The target is a carbohydrate-binding protein from a Bacillota bacterium: MDSVTPPKESIFKGDGVLVTPTPITAGEEVQVWYAGSLAKSGARQVFLHYGVGPGAWQQVRDIPMTQSSPSVWTCTIRAASGGRLEMCFHDGAGNWDNNFGKNWSYTIHTGLRQ

The starting design is an antibody Fv: VH: QVQLQESGPGLVKPSETLSLTCTVSGGSVSNSNDIWGWIRQPPGKGLEWIGSILSSGFALYNPSLKSRVTISVDTSKNQFSLKMNSMTAADTAVYYCARSNPDPRQQLSPKQGAKWDYWGQGTLVTVSS VL: QSALTQPPSVSGAPGQRVAISCTGSSANIGAGYAVHWYQQLPRTAPKLLIYGNNKRPSGVPDRFSGSQSGTSASLVITGLQPEDEADYFCQSFDRSLYALVFGTGTKVTVL

Co-folded model of the target and the binder:
Amino acid sequence: MDSVTPPKESIFKGDGVLVTPTPITAGEEVQVWYAGSLAKSGARQVFLHYGVGPGAWQQVRDIPMTQSSPSVWTCTIRAASGGRLEMCFHDGAGNWDNNFGKNWSYTIHTGLRQ
Amino acid sequence: QVQLQESGPGLVKPSETLSLTCTVSGGSVSNSNDIWGWIRQPPGKGLEWIGSILSSGFALYNPSLKSRVTISVDTSKNQFSLKMNSMTAADTAVYYCARSNPDPRQQLSPKQGAKWDYWGQGTLVTVSS
Amino acid sequence: QSALTQPPSVSGAPGQRVAISCTGSSANIGAGYAVHWYQQLPRTAPKLLIYGNNKRPSGVPDRFSGSQSGTSASLVITGLQPEDEADYFCQSFDRSLYALVFGTGTKVTVL
Repeated sequence: MDSVTPPKESIFKGDGVLVTPTPITAGEEVQVWYAGSLAKSGARQVFLHYGVGPGAWQQVRDIPMTQSSPSVWTCTIRAASGGRLEMCFHDGAGNWDNNFGKNWSYTIHTGLRQ
Repeated sequence: QVQLQESGPGLVKPSETLSLTCTVSGGSVSNSNDIWGWIRQPPGKGLEWIGSILSSGFALYNPSLKSRVTISVDTSKNQFSLKMNSMTAADTAVYYCARSNPDPRQQLSPKQGAKWDYWGQGTLVTVSS
Repeated sequence: QSALTQPPSVSGAPGQRVAISCTGSSANIGAGYAVHWYQQLPRTAPKLLIYGNNKRPSGVPDRFSGSQSGTSASLVITGLQPEDEADYFCQSFDRSLYALVFGTGTKVTVL
């Protein structure tokens, strides 16, 4: 759960997205790291576009990310109370990275917070 | 359907500030997918992108105009606006507001760039003393 | 000083084929950014005609087609009709300027 630690080199070998910690716990902070196609294309700003799934996204948010290195962007979000974290990325100029239409999706674990 | 309407003065004196408003109907400026833009066209000439804004208030500007342009959004009035300082005769143009409506969850390529799906009718702004 | 250059005019007789080039650079079309095309009828606002290099919005006839290769793009009108007489603009994104850029515009004349 070290949100300030730079990501491992492996983020650059996968699809360019790392979410920590995983599994995601409802109501807790989550660090998102991005080094995907927008960053590789030299985007001057990257936004995280995220919501709650499955299905049609709910509670959609669009927030600016912070550039942690020339090719890596990051931000912190607070996980919703349940469902799935759904997300994609854009540069504010109409260029979007949605993982070729698949997006990025992670289960939000509620535990025993009933 | 989404409709856009520009409003503001048609005549501006040199060195003064242009202030235009775009009123949106049939849709909402609060949509986080949409990009709201200002584009101008001097009489008999081509199109120039002035800048654009997201519902969050994040704006991008044409580097050649950035020093004197401000774009803002007012979600309560369903409007976005353009201010351009230090107007000169070279700024005489038809000013259009426009909307770009991407479908980010179904695009297959990141390098699309905003496409302007919807345009206002345009308003002529003349800069004259 | 436009990042995208188009011929000032092209012409053709009804039924003929015309093509409009849009020449960019390695910072825009050559970097893989999509080209969009707009038709502007006299004294009207521009209308989106082609997007994503080659896709037609609903209501645009299939005689309009677009393509992209290298640092350039092309709009082709087949079966030219009198109502196609208009100005045509390409548009893309330039990563060096970090800006949306329009082409210089092409007037299509139907003879």

The site centers on a target loop from D91 to G101, flanked by strand residues F47 and H49 and the stretch from S37 to Q45. Binder residues carry the prefix VH or VL, numbered sequentially along each chain; unprefixed residues are the target's. Every structure and verdict here is predicted, and none is measured. Each mutant is built on, and compared with, the best design so far, called the incumbent.

The first mutant combines VH G113E with VL Y33K/Y98F. VH G113 makes backbone hydrogen bonds with G94 and N95, and VL Y33 lies against N95. VL Y98 contacts A43, R44 and D91, hydrogen-bonding to the last. By the score, the mutant is far inferior. No reliable binding mode emerges, so the cause is uncertain, though glutamate may not fit where glycine approaches the target so closely.

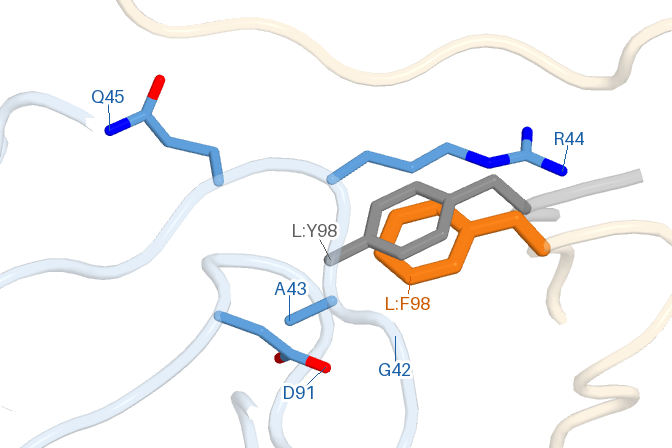
VL Y98F near target A43, R44 and D91, with the old side chain gray, the new one orange and target residues blue. The close-ups each come from a single predicted structure, whose polar contacts are dashed; only those that persist from model to model count as bonds in the text.

In VH F58I/A114Y, the CDR-H2 phenylalanine starts against Q45 and F47, while the CDR-H3 alanine bonds backbone to backbone with A93. The result is inferior. VH I58 keeps F47 but trades Q45 for P64, and VH Y114 covers G92 to G94, bonding to the G92 backbone. Contacts with H49, N95 and W96 disappear elsewhere, suggesting that the bulky tyrosine may displace its neighbors.

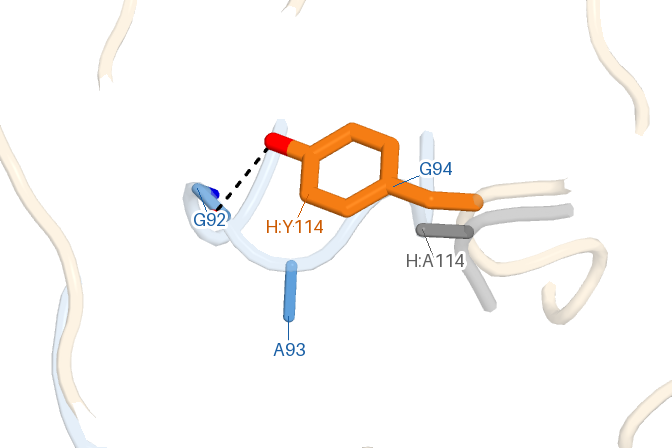
VH A114Y beside target G92, A93 and G94.

Next, VH L60P/L108F accompanies VL Y98S. VH L60 rests on G92 and A93, VH L108 grazes F100 and G101, and VL Y98 holds the patch around D91. The score places this mutant far below the incumbent. VH F108 reaches W96 and N98, but VH P60 keeps only G92 and VL S98 scarcely reaches R44. Losing the tyrosine's ring and hydrogen bonds is a plausible cost.

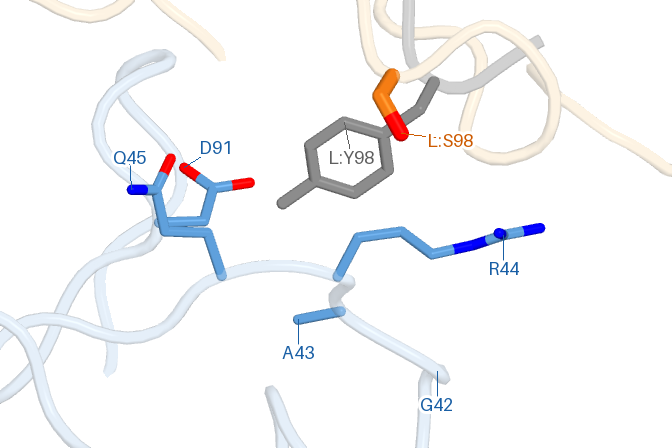
VL Y98S near target A43, R44 and D91.

VH P104I/R105G alters CDR-H3, where the proline touches W96 and bonds through its backbone to N98, and the arginine leans on W57. The mutant is level with the incumbent, which stays. VH I104 only brushes W96 and VH G105 has no lasting contact, so the original contacts appear dispensable.

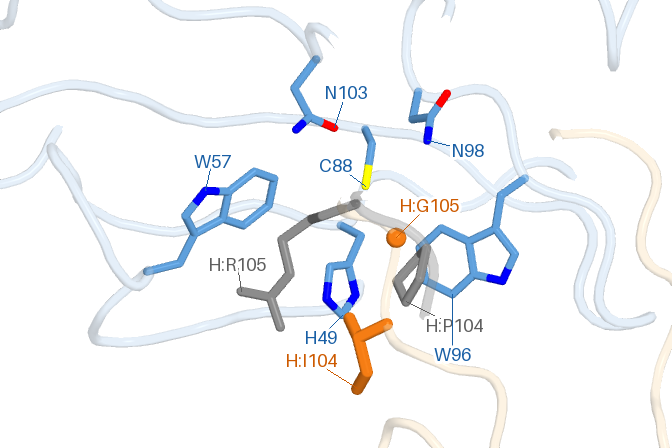
VH P104I/R105G near target W57, W96 and N98.

VH S55D/P110S replaces a serine with no persistent target contact and a proline whose backbone bonds to that of W96. This mutant is superior by the score and becomes the incumbent. VH S110 retains the backbone bond, adds a hydrogen bond to S37 and contacts D97. A small polar side chain seems to suit these polar neighbors, although VH D55, still clear of the target, could contribute indirectly.

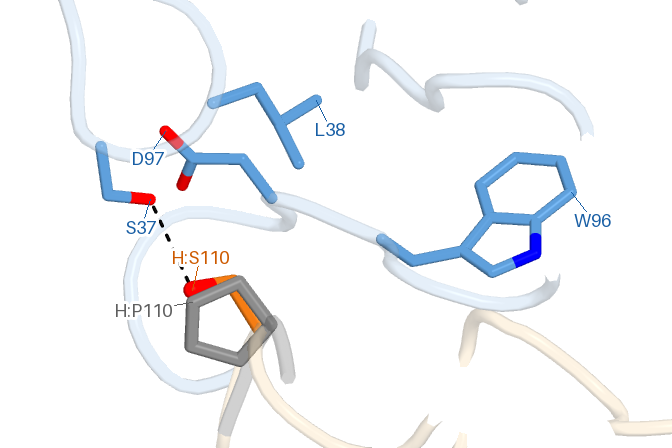
VH P110S among target S37, W96 and D97.

In VH F58L/K111R, the replacements fall on the ring against Q45 and F47 and a lysine skimming S41 and N95. The pair scores as inferior. VH R111 hydrogen-bonds to S41, but VH L58, like isoleucine earlier, exchanges Q45 for P64, and contacts with W57, D62 and G92 lapse. A flat ring may span Q45 and F47 better than a branched chain.

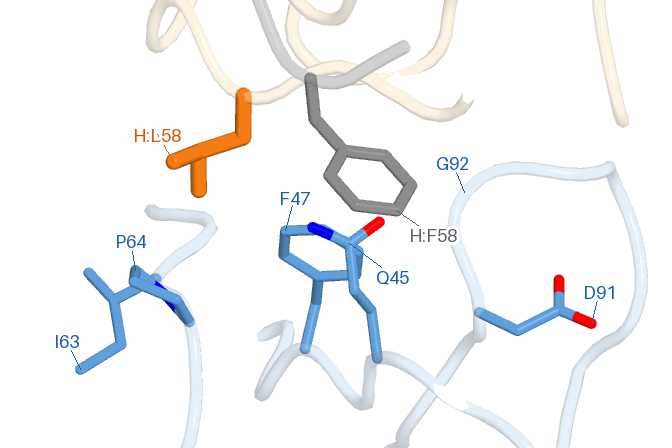
VH F58L near target Q45, F47 and P64.

VL F93R/Y98D changes two aromatic residues in CDR-L3, one against A93 and the other against A43, R44 and D91. The mutant is inferior. VL D98 forms a salt bridge with R44 but gives up A43 and D91, while VL R93 makes only glancing contact. One charge pair apparently cannot compensate for two lost rings.

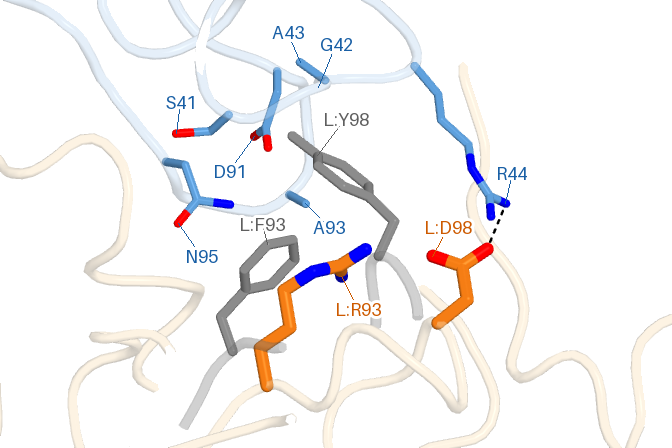
VL F93R/Y98D near target R44, D91 and A93.

VH I35S/S109L replaces an isoleucine resting on A93 and a serine at the edge of W96. By the score, it is inferior. VH S35 only brushes G92, VH L109 gains no hold on W96, and contacts with W57, G92 and D97 fade elsewhere. Removing nonpolar bulk beside A93 may loosen the fit.

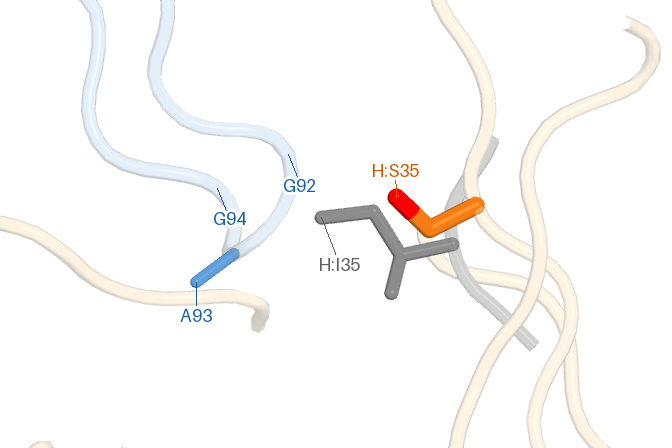
VH I35S beside target G92, A93 and G94.

Another mutant joins VH L60N/K111R with VL Y33F. The leucine touches A93, the lysine skims S41 and N95, and the tyrosine lies on N95. The combination ranks as inferior. VH N60 bonds to the G92 backbone, VH R111 bonds to S41, and VL F33 keeps N95. However, A93 loses both VH L60 and VL F93, and VL Y98 no longer rests on R44. The new hydrogen bonds probably do not repay that lost packing.

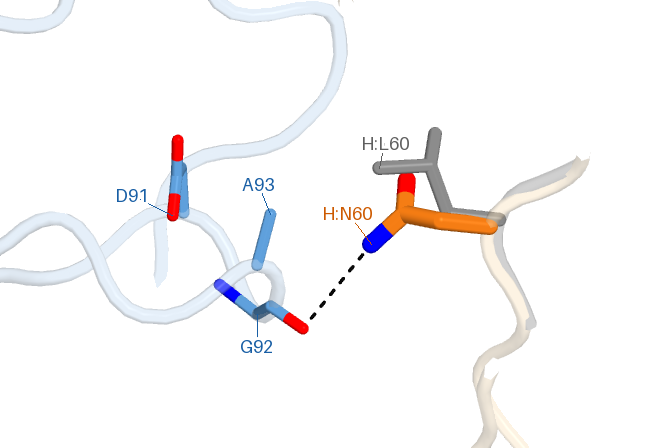
VH L60N beside target G92 and A93.

VH S109G/S110I comes with VL Y98G. VH S109 grazes W96, VH S110 engages S37, W96 and D97, and VL Y98 occupies its usual patch. This mutant is far inferior. VH G109 remains peripheral, VH I110 keeps the serine's neighbors without the S37 hydrogen bond, and VL G98 hardly meets R44. Every mutant lacking VL Y98 has fared poorly, which implicates its loss, though never in isolation.

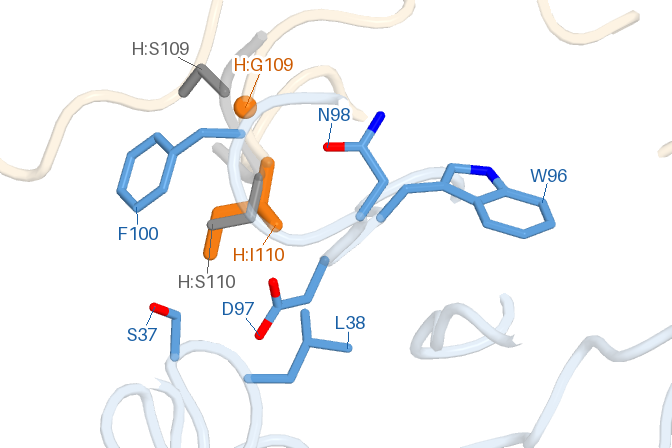
VH S109G/S110I near target S37, W96 and D97.

VH F58Y/P104I revisits the ring on Q45 and F47 and the proline at W96 and N98. The score rates it superior, and both replacements carry forward. VH Y58 keeps both partners and VH I104 sits on W96. Nearby, VH Q106 bonds to N98, VH Q107 meets F100 and VH L108 meets W96. Keeping the ring while letting CDR-H3 resettle may explain the gain, but neither replacement earns sole credit.

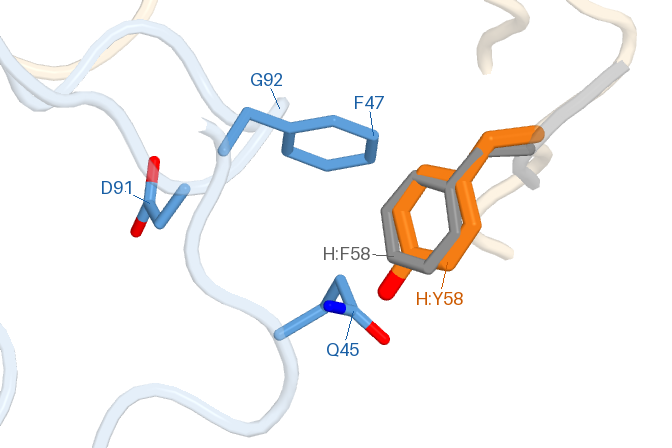
VH F58Y against target Q45 and F47.

VH Q107R/S110P replaces the glutamine on F100 and the serine touching S37, L38, W96 and D97. The score is essentially unchanged, so the incumbent stands. VH R107 keeps F100, while VH P110 contacts S37, D97 and F100 without the serine's hydrogen bonds. Those bonds are thus probably not essential here.

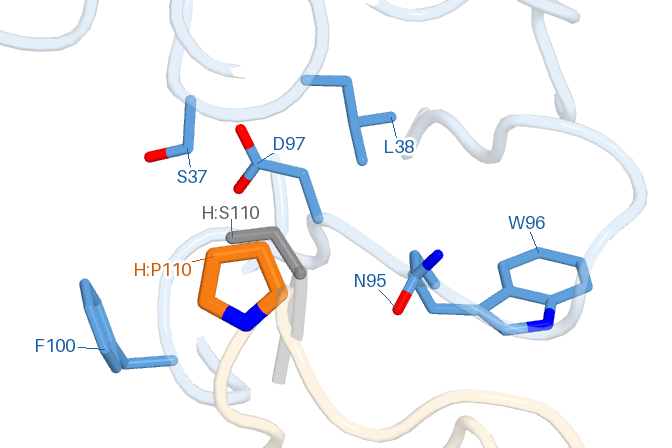
VH S110P near target S37, D97 and F100.

In VH N33V/I35L/A114P, the asparagine starts hydrogen-bonded to H49, the isoleucine against A93, and the alanine bonded to the A93 backbone. The mutant is superior by the score and takes over. VH V33 settles on W96, VH P114 on G94, and VH L35 lightly borders G92 to G94, while VH Y58 gains G92. Several hydrogen bonds vanish, as does VL F93's contact with A93, so the benefit may come from compact nonpolar packing.

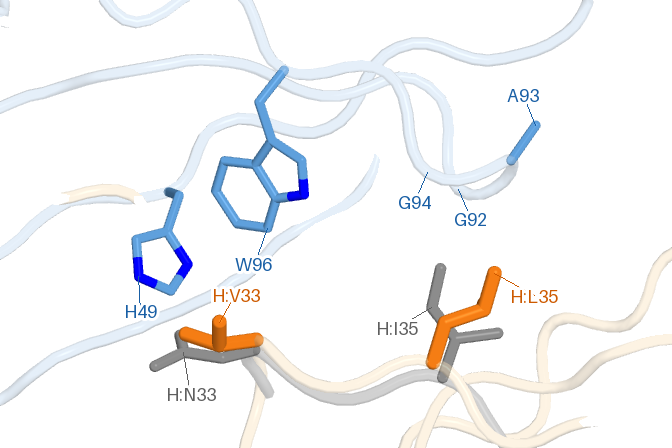
VH N33V/I35L near target H49, A93 and W96.

VH S32R with VL Y33L replaces a serine against D62 and a tyrosine now only skimming S41 and N95. It proves inferior. VH R32 bonds to the V60 backbone instead of pairing with D62, and VL L33 remains marginal. VL R95 gains a hydrogen bond to S41, but VL Y98 loses one to the R44 backbone. These mixed changes do not clearly explain the decline.

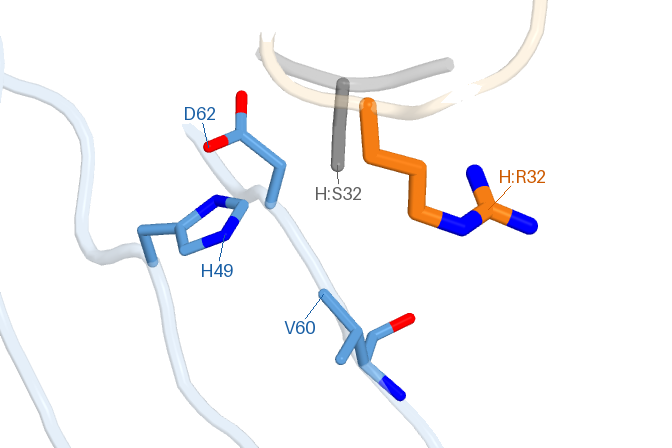
VH S32R near target V60 and D62.

The best design carries VH N33V/I35L/S55D/F58Y/P104I/P110S/A114P with VL unchanged. It is far superior to the start by the score, and its interface is predicted with confidence: VH: QVQLQESGPGLVKPSETLSLTCTVSGGSVSNSVDLWGWIRQPPGKGLEWIGSILDSGYALYNPSLKSRVTISVDTSKNQFSLKMNSMTAADTAVYYCARSNPDIRQQLSSKQGPKWDYWGQGTLVTVSS VL: QSALTQPPSVSGAPGQRVAISCTGSSANIGAGYAVHWYQQLPRTAPKLLIYGNNKRPSGVPDRFSGSQSGTSASLVITGLQPEDEADYFCQSFDRSLYALVFGTGTKVTVL

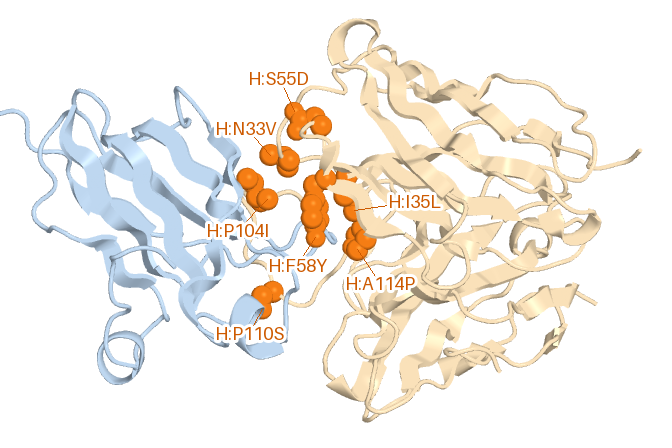
The final complex, with the target pale blue, the binder pale orange and side chains differing from the start as orange spheres.

For this target, the predictions favor nonpolar cover around W96, supplied by VH V33, P102, I104 and L108, with CDR-H3 backbone bonds to G94, N95 and N98. They favor an aromatic ring at VH 58 across Q45 and F47, leucine at VH 60 against A93, and tyrosine at VL 98 beside R44. Compact residues suit the rest: serine or proline at VH 110, glycine at VH 113 and proline at VH 114.

The predictions disfavor replacing VL Y98, putting branched chains at VH 58, crowding the G92 to G94 turn, and surrendering packing for an isolated hydrogen bond or salt bridge. Because every mutant combines replacements, each preference for a single position remains an inference.